The target is a 2Fe-2S ferredoxin from Zoogloeaceae, or possibly one domain of it.

Target sequence: MAKPEKHVFVCSHIHPPELGRPSCGACGGKDVAGAFYQQLKERELLGRFAITRTGCLGACSAGPVALVYPEGLMYGKLKPEDVATIIDEHLLGNQPVERLKVSAEVWG

Starting nanobody, numbered sequentially along the chain: QVQLQESGGGLVQAGGSLRLSCAASGSDIEHLPAGWYRQAPGKQREFVAISHGGITLYAGSVKGRFTISRDNAKNTVYLQMNSLEPEDTAVYYCNVEDFEGDYWGQGTQVTVSA

Predicted starting complex, target first:
């Protein structure tokens, strides 16, 4: 079994929708996680890259967030529209998307 | 299909430790995301820990006190809980979740007394 080249962990809430009102830093990355999964699946990249949903990691003020391994860096303030850029530039091209990285104070 | 059975819960005094086990059957879970969630009375189910691809991540409230681990030979996931506090009292659920499947155990009660 081959280890993925990179592994994306997206903070997404696993709460009933009626309780999903945003709080300060809610990790509401469900749409972002879905976009990663769907685009990787459509491009047949799920064998090279992995995507995992996780619960709140405590970086809610920068959310929605994603962690990318092996680098261990975090992207923040993500929108589904950012996903293609991350796949193309970071996952496939090995160039972190600097404008999306959270500050070192959030994730150092 | 994956079936999950938690065990190891109980009553413990604050500062104590417990180890929860989650035995999986039906399919191997070695390569799937596996994690722990908990639900306290009157609250929503909340994330505790996840393990996937050799990466472990934790909720901030348990980081440094709880450790998720696996024994793939036994198809089992563990949660080692140290320095327990009354606020950790909850039903703990094992979860194996992927974008194409979502499996939960029945839960095991952990009660931490002052």
């Amino acid at each position: 079994m081959a280890k993925p080249e990179k592994h994306v962990f997206v903070c997404s809430h696993i709460h009933p929708p009626e309780l999903g009102r945003p709080s300060c830093g809610a990790c509401g990355g469900k749409d972002v996680a879905g976009a990663f999964y769907q685009q990787l699946k459509e491009r047949e990249l799920l064998g090279r890259f992995a995507i995992t949903r996780t619960g709140c990691l405590g970086a809610c003020s920068a959310g929605p967030v994603a962690l990318v391994y092996p680098e261990g860096l975090m992207y923040g303030k993500l929108k589904p529209e950012d996903v293609a850029t991350i796949i193309d530039e970071h996952l496939l091209g090995n160039q972190p998307v600097e404008r999306l990285k959270v500050s070192a104070e959030v994730w150092g | 299909q994956v079936q999950l059975q938690e065990s190891g819960g109980g009553l413990v005094q604050a500062g104590g430790s417990l180890r929860l086990s989650c035995a999986a059957s039906g399919s191997d879970i070695e390569h799937l995301p596996a994690g722990w969630y908990r639900q306290a009375p009157g609250k929503q189910r909340e994330f505790v820990a996840i393990s996937h691809g050799g990466i472990t991540l934790y909720a901030g409230s348990v980081k440094g006190r709880f450790t998720i681990s696996r024994d793939n030979a036994k198809n089992t996931v563990y949660l080692q809980m140290n320095s327990l506090e009354p606020e950790d009292t909850a039903v703990y659920y094992c979860n194996v979740e992927d974008f194409e499947g979502d499996y939960w155990g029945q839960g095991t009660q952990v009660t931490v007394s002052a």

Every structure and binding effect here comes from computer prediction rather than measurement.

## Step 1: Position 99

Problem: Is F to E at position 99, in the binder's CDR3, predicted to strengthen or weaken binding?

Solution: It is predicted to weaken it greatly. F99 rests against the target's A33, Y37, I51 and R53, whereas the glutamate variant cannot be placed reliably on the target. Despite the nearby arginine, a charged group is probably a poor substitute for a ring on this largely nonpolar patch. The starting design remains the current lead.

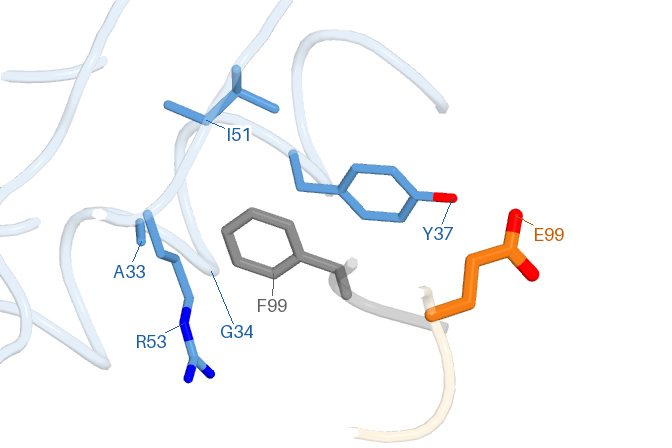
F to E at position 99 near target A33, Y37, I51 and R53, with the old side chain gray, the new one orange and target residues blue. Only one of the repeated predictions is pictured each time, with dashes for its possible hydrogen bonds; some don't hold up in repeat predictions, and the text doesn't count them.

## Step 2: Position 57

Problem: Briefly, what does L to I at position 57, in CDR2, do to binding?

Solution: It impairs predicted binding. The binder's leucine touches target F9, T54, L57 and L67. Isoleucine trades T54 for Y69, and binder F47 picks up target L57. Branching closer to the backbone may alter the fit, but such similar contacts do not clearly explain the loss. Leucine stays.

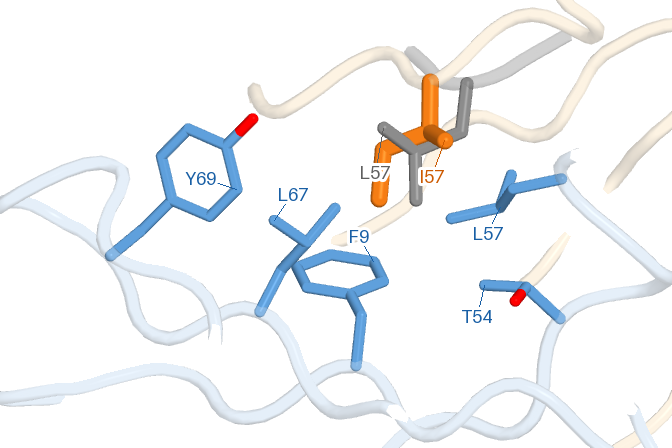
L to I at position 57 among target F9, T54, L57, L67 and Y69.

## Step 3: Position 53

Problem: How would you characterise the effect of G to Y at position 53, in CDR2?

Solution: Favourable: predicted binding improves. Glycine only grazes target H7, while tyrosine lies against P4, H7 and A50. Binder F47 also gains a contact with target C56. The ring probably covers surface that glycine, having no side chain, leaves bare. This variant becomes the current lead.

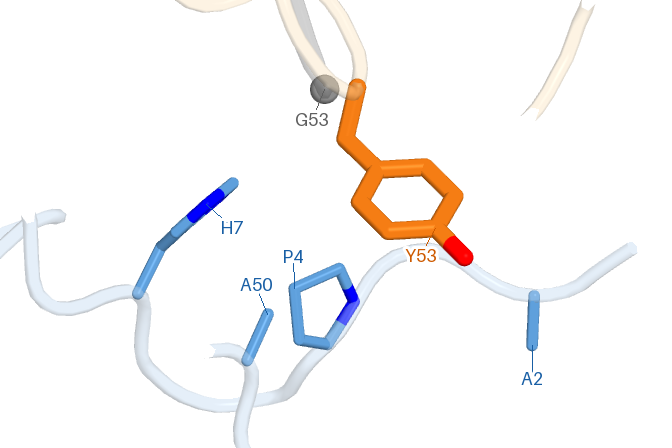
G to Y at position 53 beside target A2, P4, H7 and A50.

## Step 4: Positions 53 and 99

Problem: How does a variant with Y to S at position 53 and F to L at position 99 stack up against the current lead?

Solution: It falls far behind in predicted binding. The lead's Y53 meets target P4, H7 and A50, and its F99 meets A33, Y37, I51 and R53. With both rings replaced, no dependable binding arrangement emerges. Lost packing is a likely cause, though this step cannot divide the blame. Neither mutation is kept.

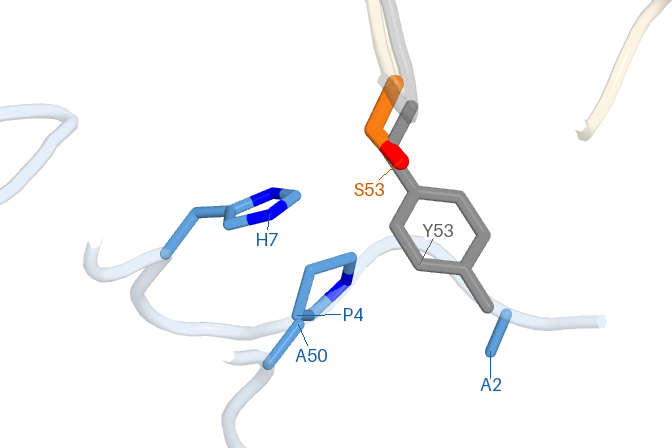
Y to S at position 53 beside target A2, P4, H7 and A50.

## Step 5: Positions 57 and 59

Problem: Are L to F at position 57 and A to T at position 59, both in CDR2, predicted to strengthen or weaken binding?

Solution: Together they are predicted to weaken it sharply. In the current lead, binder L57 nestles among target F9, L57, L67 and Y69, while A59 brushes C56. The variant's placement is too uncertain to assign contacts. Both new side chains are bulkier, so either could crowd the interface. The lead is unchanged.

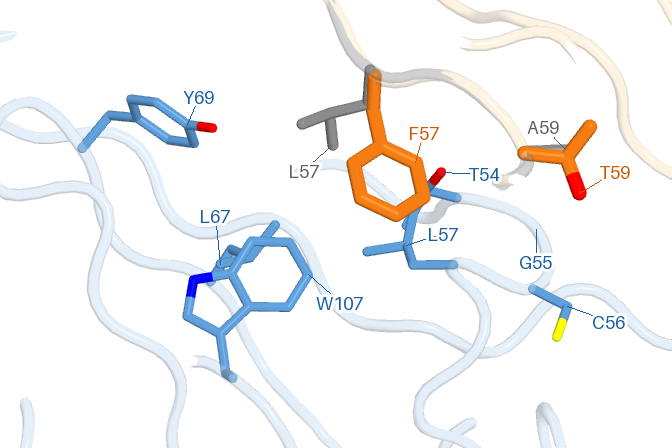
L to F at position 57 and A to T at position 59, overlaid on the earlier design's pose near target T54, G55, C56, L57, L67 and Y69.

## Step 6: Positions 53 and 97

Problem: In short, what do Y to N at position 53 and E to R at position 97 mean for binding?

Solution: They badly impair predicted binding. Asparagine keeps target H7 but no longer reaches P4 or A50. In CDR3, E97 forms a salt bridge with target R53; the new arginine touches target I14 and R53, but puts two positive charges close together. Reduced packing and repulsion could both contribute, and both mutations are dropped.

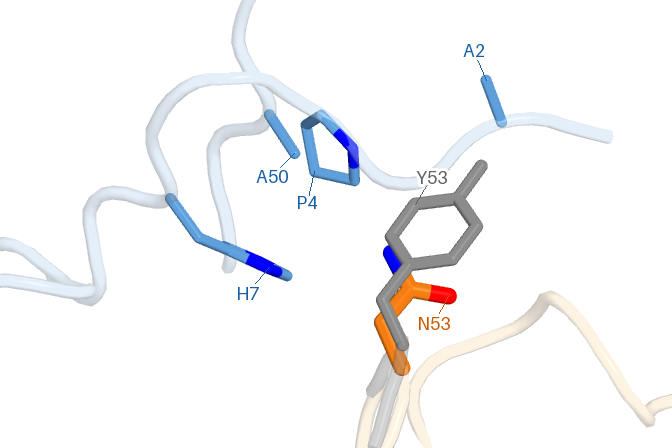
Y to N at position 53 near target A2, P4, H7 and A50.

## Step 7: Position 99

Problem: What is the effect of F to M at position 99?

Solution: Unfavourable: predicted binding suffers. Where phenylalanine spans target A33, Y37, I51 and R53, methionine manages just a glancing contact with Y37. Being hydrophobic is apparently not enough here, since a flexible chain lacks the ring's broad, flat face. F99 stays.

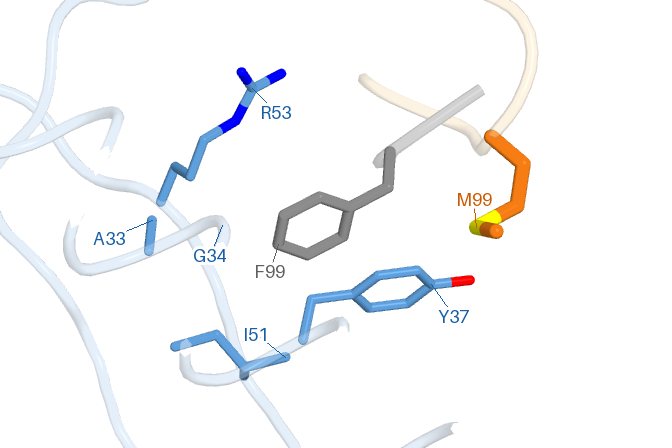
F to M at position 99 near target A33, G34, Y37, I51 and R53.

## Step 8: Position 52

Problem: How does H to Y at position 52, in CDR2, compare with the current lead?

Solution: It trails far behind in predicted binding. Binder H52 sits against target H7 and F9 and hydrogen bonds to T52. With tyrosine, the prediction finds no convincing fit. Histidine's compact ring and polar nitrogens may suit this spot in a way the longer tyrosine cannot copy. H52 is retained.

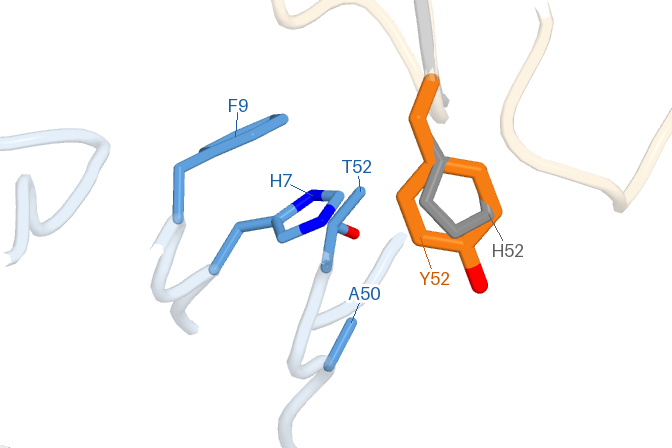
H to Y at position 52, overlaid on the earlier design's pose beside target H7, F9, A50 and T52.

## Step 9: Positions 34 and 102

Problem: Should we expect stronger or weaker binding from A to G at position 34, in CDR1, with D to E at position 102, in CDR3?

Solution: Stronger binding is predicted. Neither position touches the target consistently, before or after, so the contacts do not explain the gain. An indirect effect on loop shape is possible, and neither mutation can be credited alone. Both join Y53 in the current lead.

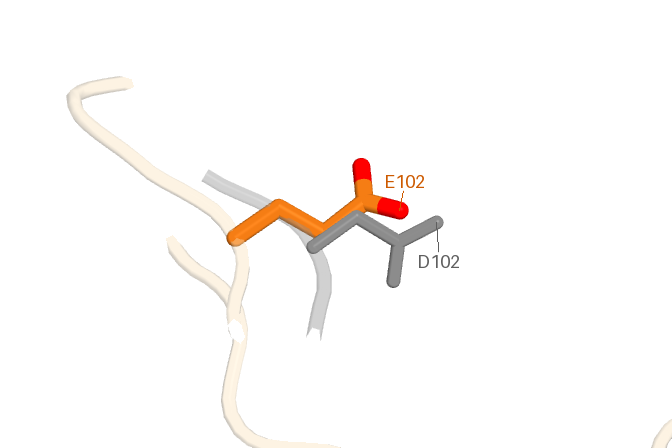
D to E at position 102, with no target residue close enough to draw.

## Step 10: Positions 52 and 58

Problem: Briefly, how do H to L at position 52 and Y to K at position 58 affect binding?

Solution: They severely impair predicted binding. Leucine still touches target H7, but gives up histidine's hydrogen bonds to H7 and T52 and its contact with F9. Position 58, also in CDR2, only skims target L57 with either residue. Binder Y53 also loses target H7, and binder L57 loses T54. The missing hydrogen bonds are a plausible cause, although the lysine may contribute. Neither mutation is carried forward.

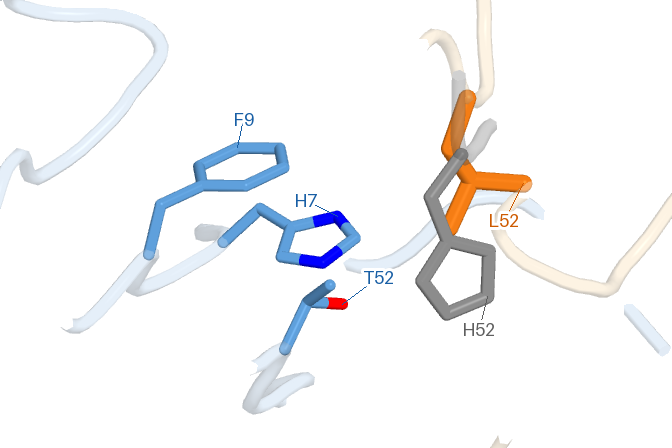
H to L at position 52 beside target H7, F9 and T52.

## Step 11: Positions 31 and 55

Problem: How would you describe the effect of H to F at position 31, in CDR1, with I to M at position 55, in CDR2?

Solution: Strongly unfavourable: predicted binding drops a long way. Both positions keep their target partners, M1 for position 31 and H7, F9 and Y69 for position 55. Elsewhere, binder R45 gains target P16, and binder W104 touches I14 and hydrogen bonds to the backbone of H15. Meanwhile, binder H52 loses target F9 and binder L57 loses T54. The nanobody may sit differently, but these exchanges do not readily account for so large a drop. The lead stands.

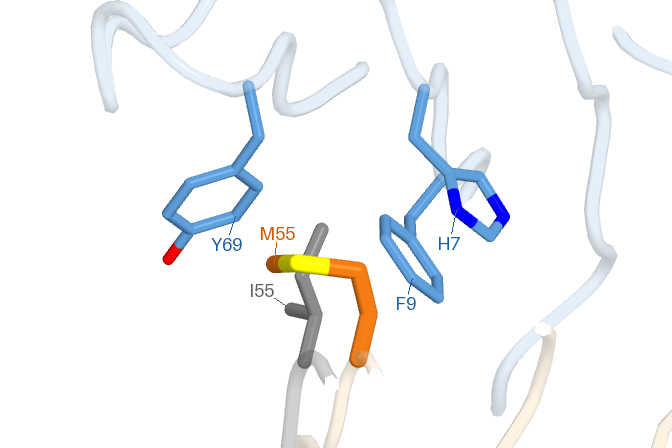
I to M at position 55 against target H7, F9 and Y69.

## Step 12: Position 99

Problem: How does F to L at position 99, on its own, stack up against the current lead?

Solution: It is behind in predicted binding. Leucine retreats from the patch formed by target A33, Y37, I51 and R53, making only light contact with Y37. Two neighbouring hydrogen bonds also disappear: binder D98's backbone to target R53, and binder E100 to target Y37. This suggests that the ring both covers the patch and helps position CDR3. F99 is kept.

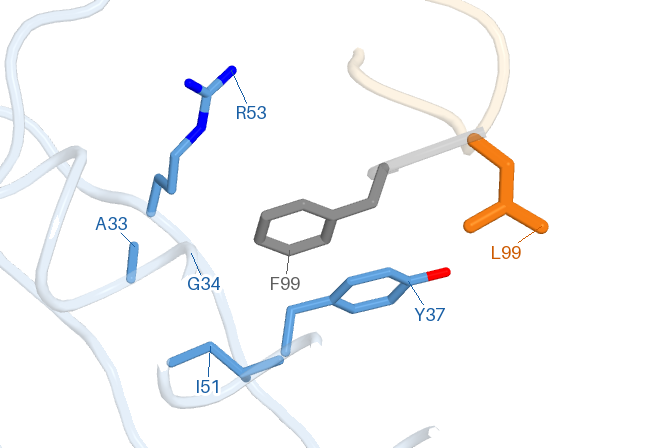
F to L at position 99 near target A33, G34, Y37, I51 and R53.

## Step 13: Positions 50 and 53

Problem: Are I to H at position 50 and Y to I at position 53, both in CDR2, predicted to strengthen or weaken binding?

Solution: They are predicted to weaken it substantially. In the lead, I50 lightly brushes target T52, R53 and T54, while Y53 covers P4, H7 and A50. The variant has no trustworthy position on the target. Histidine may fit poorly at 50, or isoleucine may fall short of tyrosine's reach at 53, and the two effects cannot be separated. Both mutations are discarded.

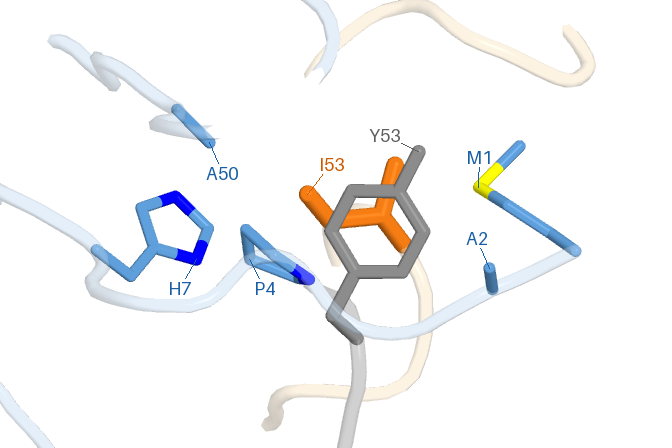
Y to I at position 53 near target M1, A2, P4, H7 and A50.

## Step 14: Positions 57 and 97

Problem: In brief, what do L to I at position 57 and E to D at position 97 do to binding?

Solution: They have essentially no effect on predicted binding. Isoleucine keeps target F9 but loses T54, L57 and L67, while aspartate preserves the salt bridge to R53. Binder Y53 gains target M1 and F99 gains T52, but D98 loses its backbone hydrogen bond to R53. These shifts may offset one another. Isoleucine alone lowered predicted binding in step 2, so its cost seems to depend on context. The lead keeps L57 and E97.

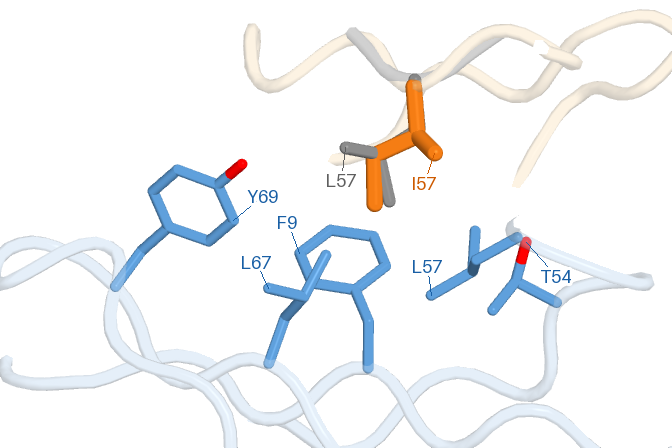
L to I at position 57 near target F9, T54, L57, L67 and Y69.

## Step 15: Position 50

Problem: How would you characterise the effect of I to V at position 50?

Solution: Neutral: predicted binding is about the same. Both side chains make only faint contact with target T52, R53 and T54, so the extra carbon in isoleucine probably contributes little. The current lead keeps I50.

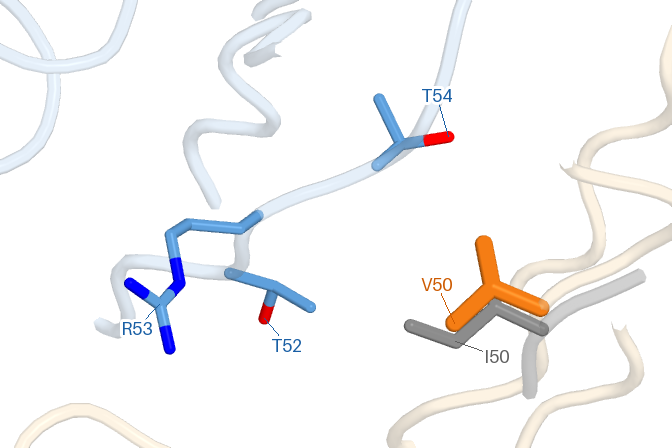
I to V at position 50 beside target T52, R53 and T54.

## Step 16: Position 98

Problem: Where does D to Q at position 98, in CDR3, stand against the current lead?

Solution: It is roughly level in predicted binding. D98 hydrogen bonds to target R53 through its backbone, whereas glutamine has no lasting target contact. Binder R45, F47 and E100 gain packing against target P16, T54 and Y37 respectively, and binder L57 loses T54. The backbone bond appears dispensable, or the new contacts make up for it. D98 stays.

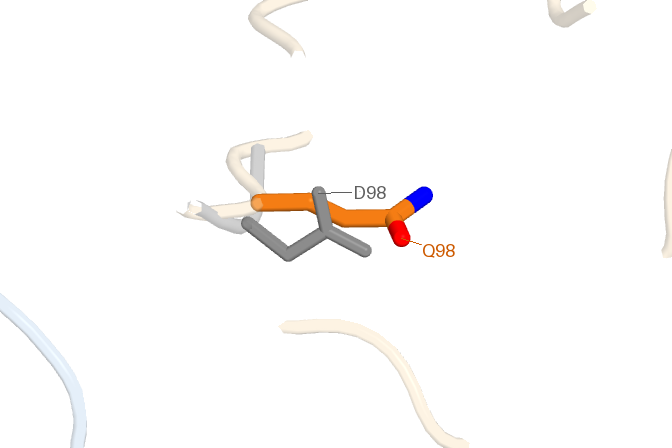
D to Q at position 98, with no target residue close enough to draw.

## What this target wants

The best design overall comes from step 9 and carries G to Y at position 53, A to G at position 34 and D to E at position 102. Its predicted binding is far better than the starting design's, and its modelled interface is moderately confident.

Final sequence: QVQLQESGGGLVQAGGSLRLSCAASGSDIEHLPGGWYRQAPGKQREFVAISHYGITLYAGSVKGRFTISRDNAKNTVYLQMNSLEPEDTAVYYCNVEDFEGEYWGQGTQVTVSA

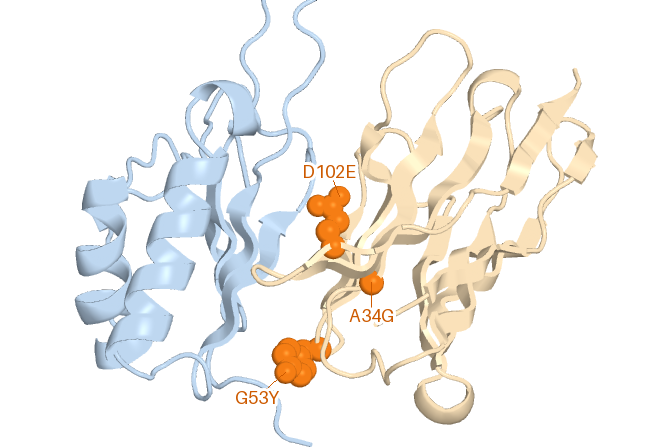
The whole final complex, with the target pale blue, the binder pale orange and side chains that differ from the start as orange spheres.

The predictions favor an interface carried by CDR2 and CDR3. In CDR2, they favor tyrosine at 53 to cover target P4, H7 and A50, and histidine at 52 to hydrogen bond with target H7 and T52. Nonpolar I55 and L57 on the binder share target F9, with leucine the safer choice at 57. In CDR3, they favor phenylalanine at 99 against target A33, Y37, I51 and R53, and an acidic residue at 97 to pair with that arginine.

Valine at 50 and glutamine at 98 appear tolerated, and G34 with E102 helps as a pair for reasons the contacts do not reveal. The predictions argue against glutamate, methionine or leucine at 99 and tyrosine at 52. On the evidence of paired mutations only, they also discourage smaller side chains at 53, leucine at 52, extra bulk at 57 and 59, and a positive charge at 97 facing the target's R53.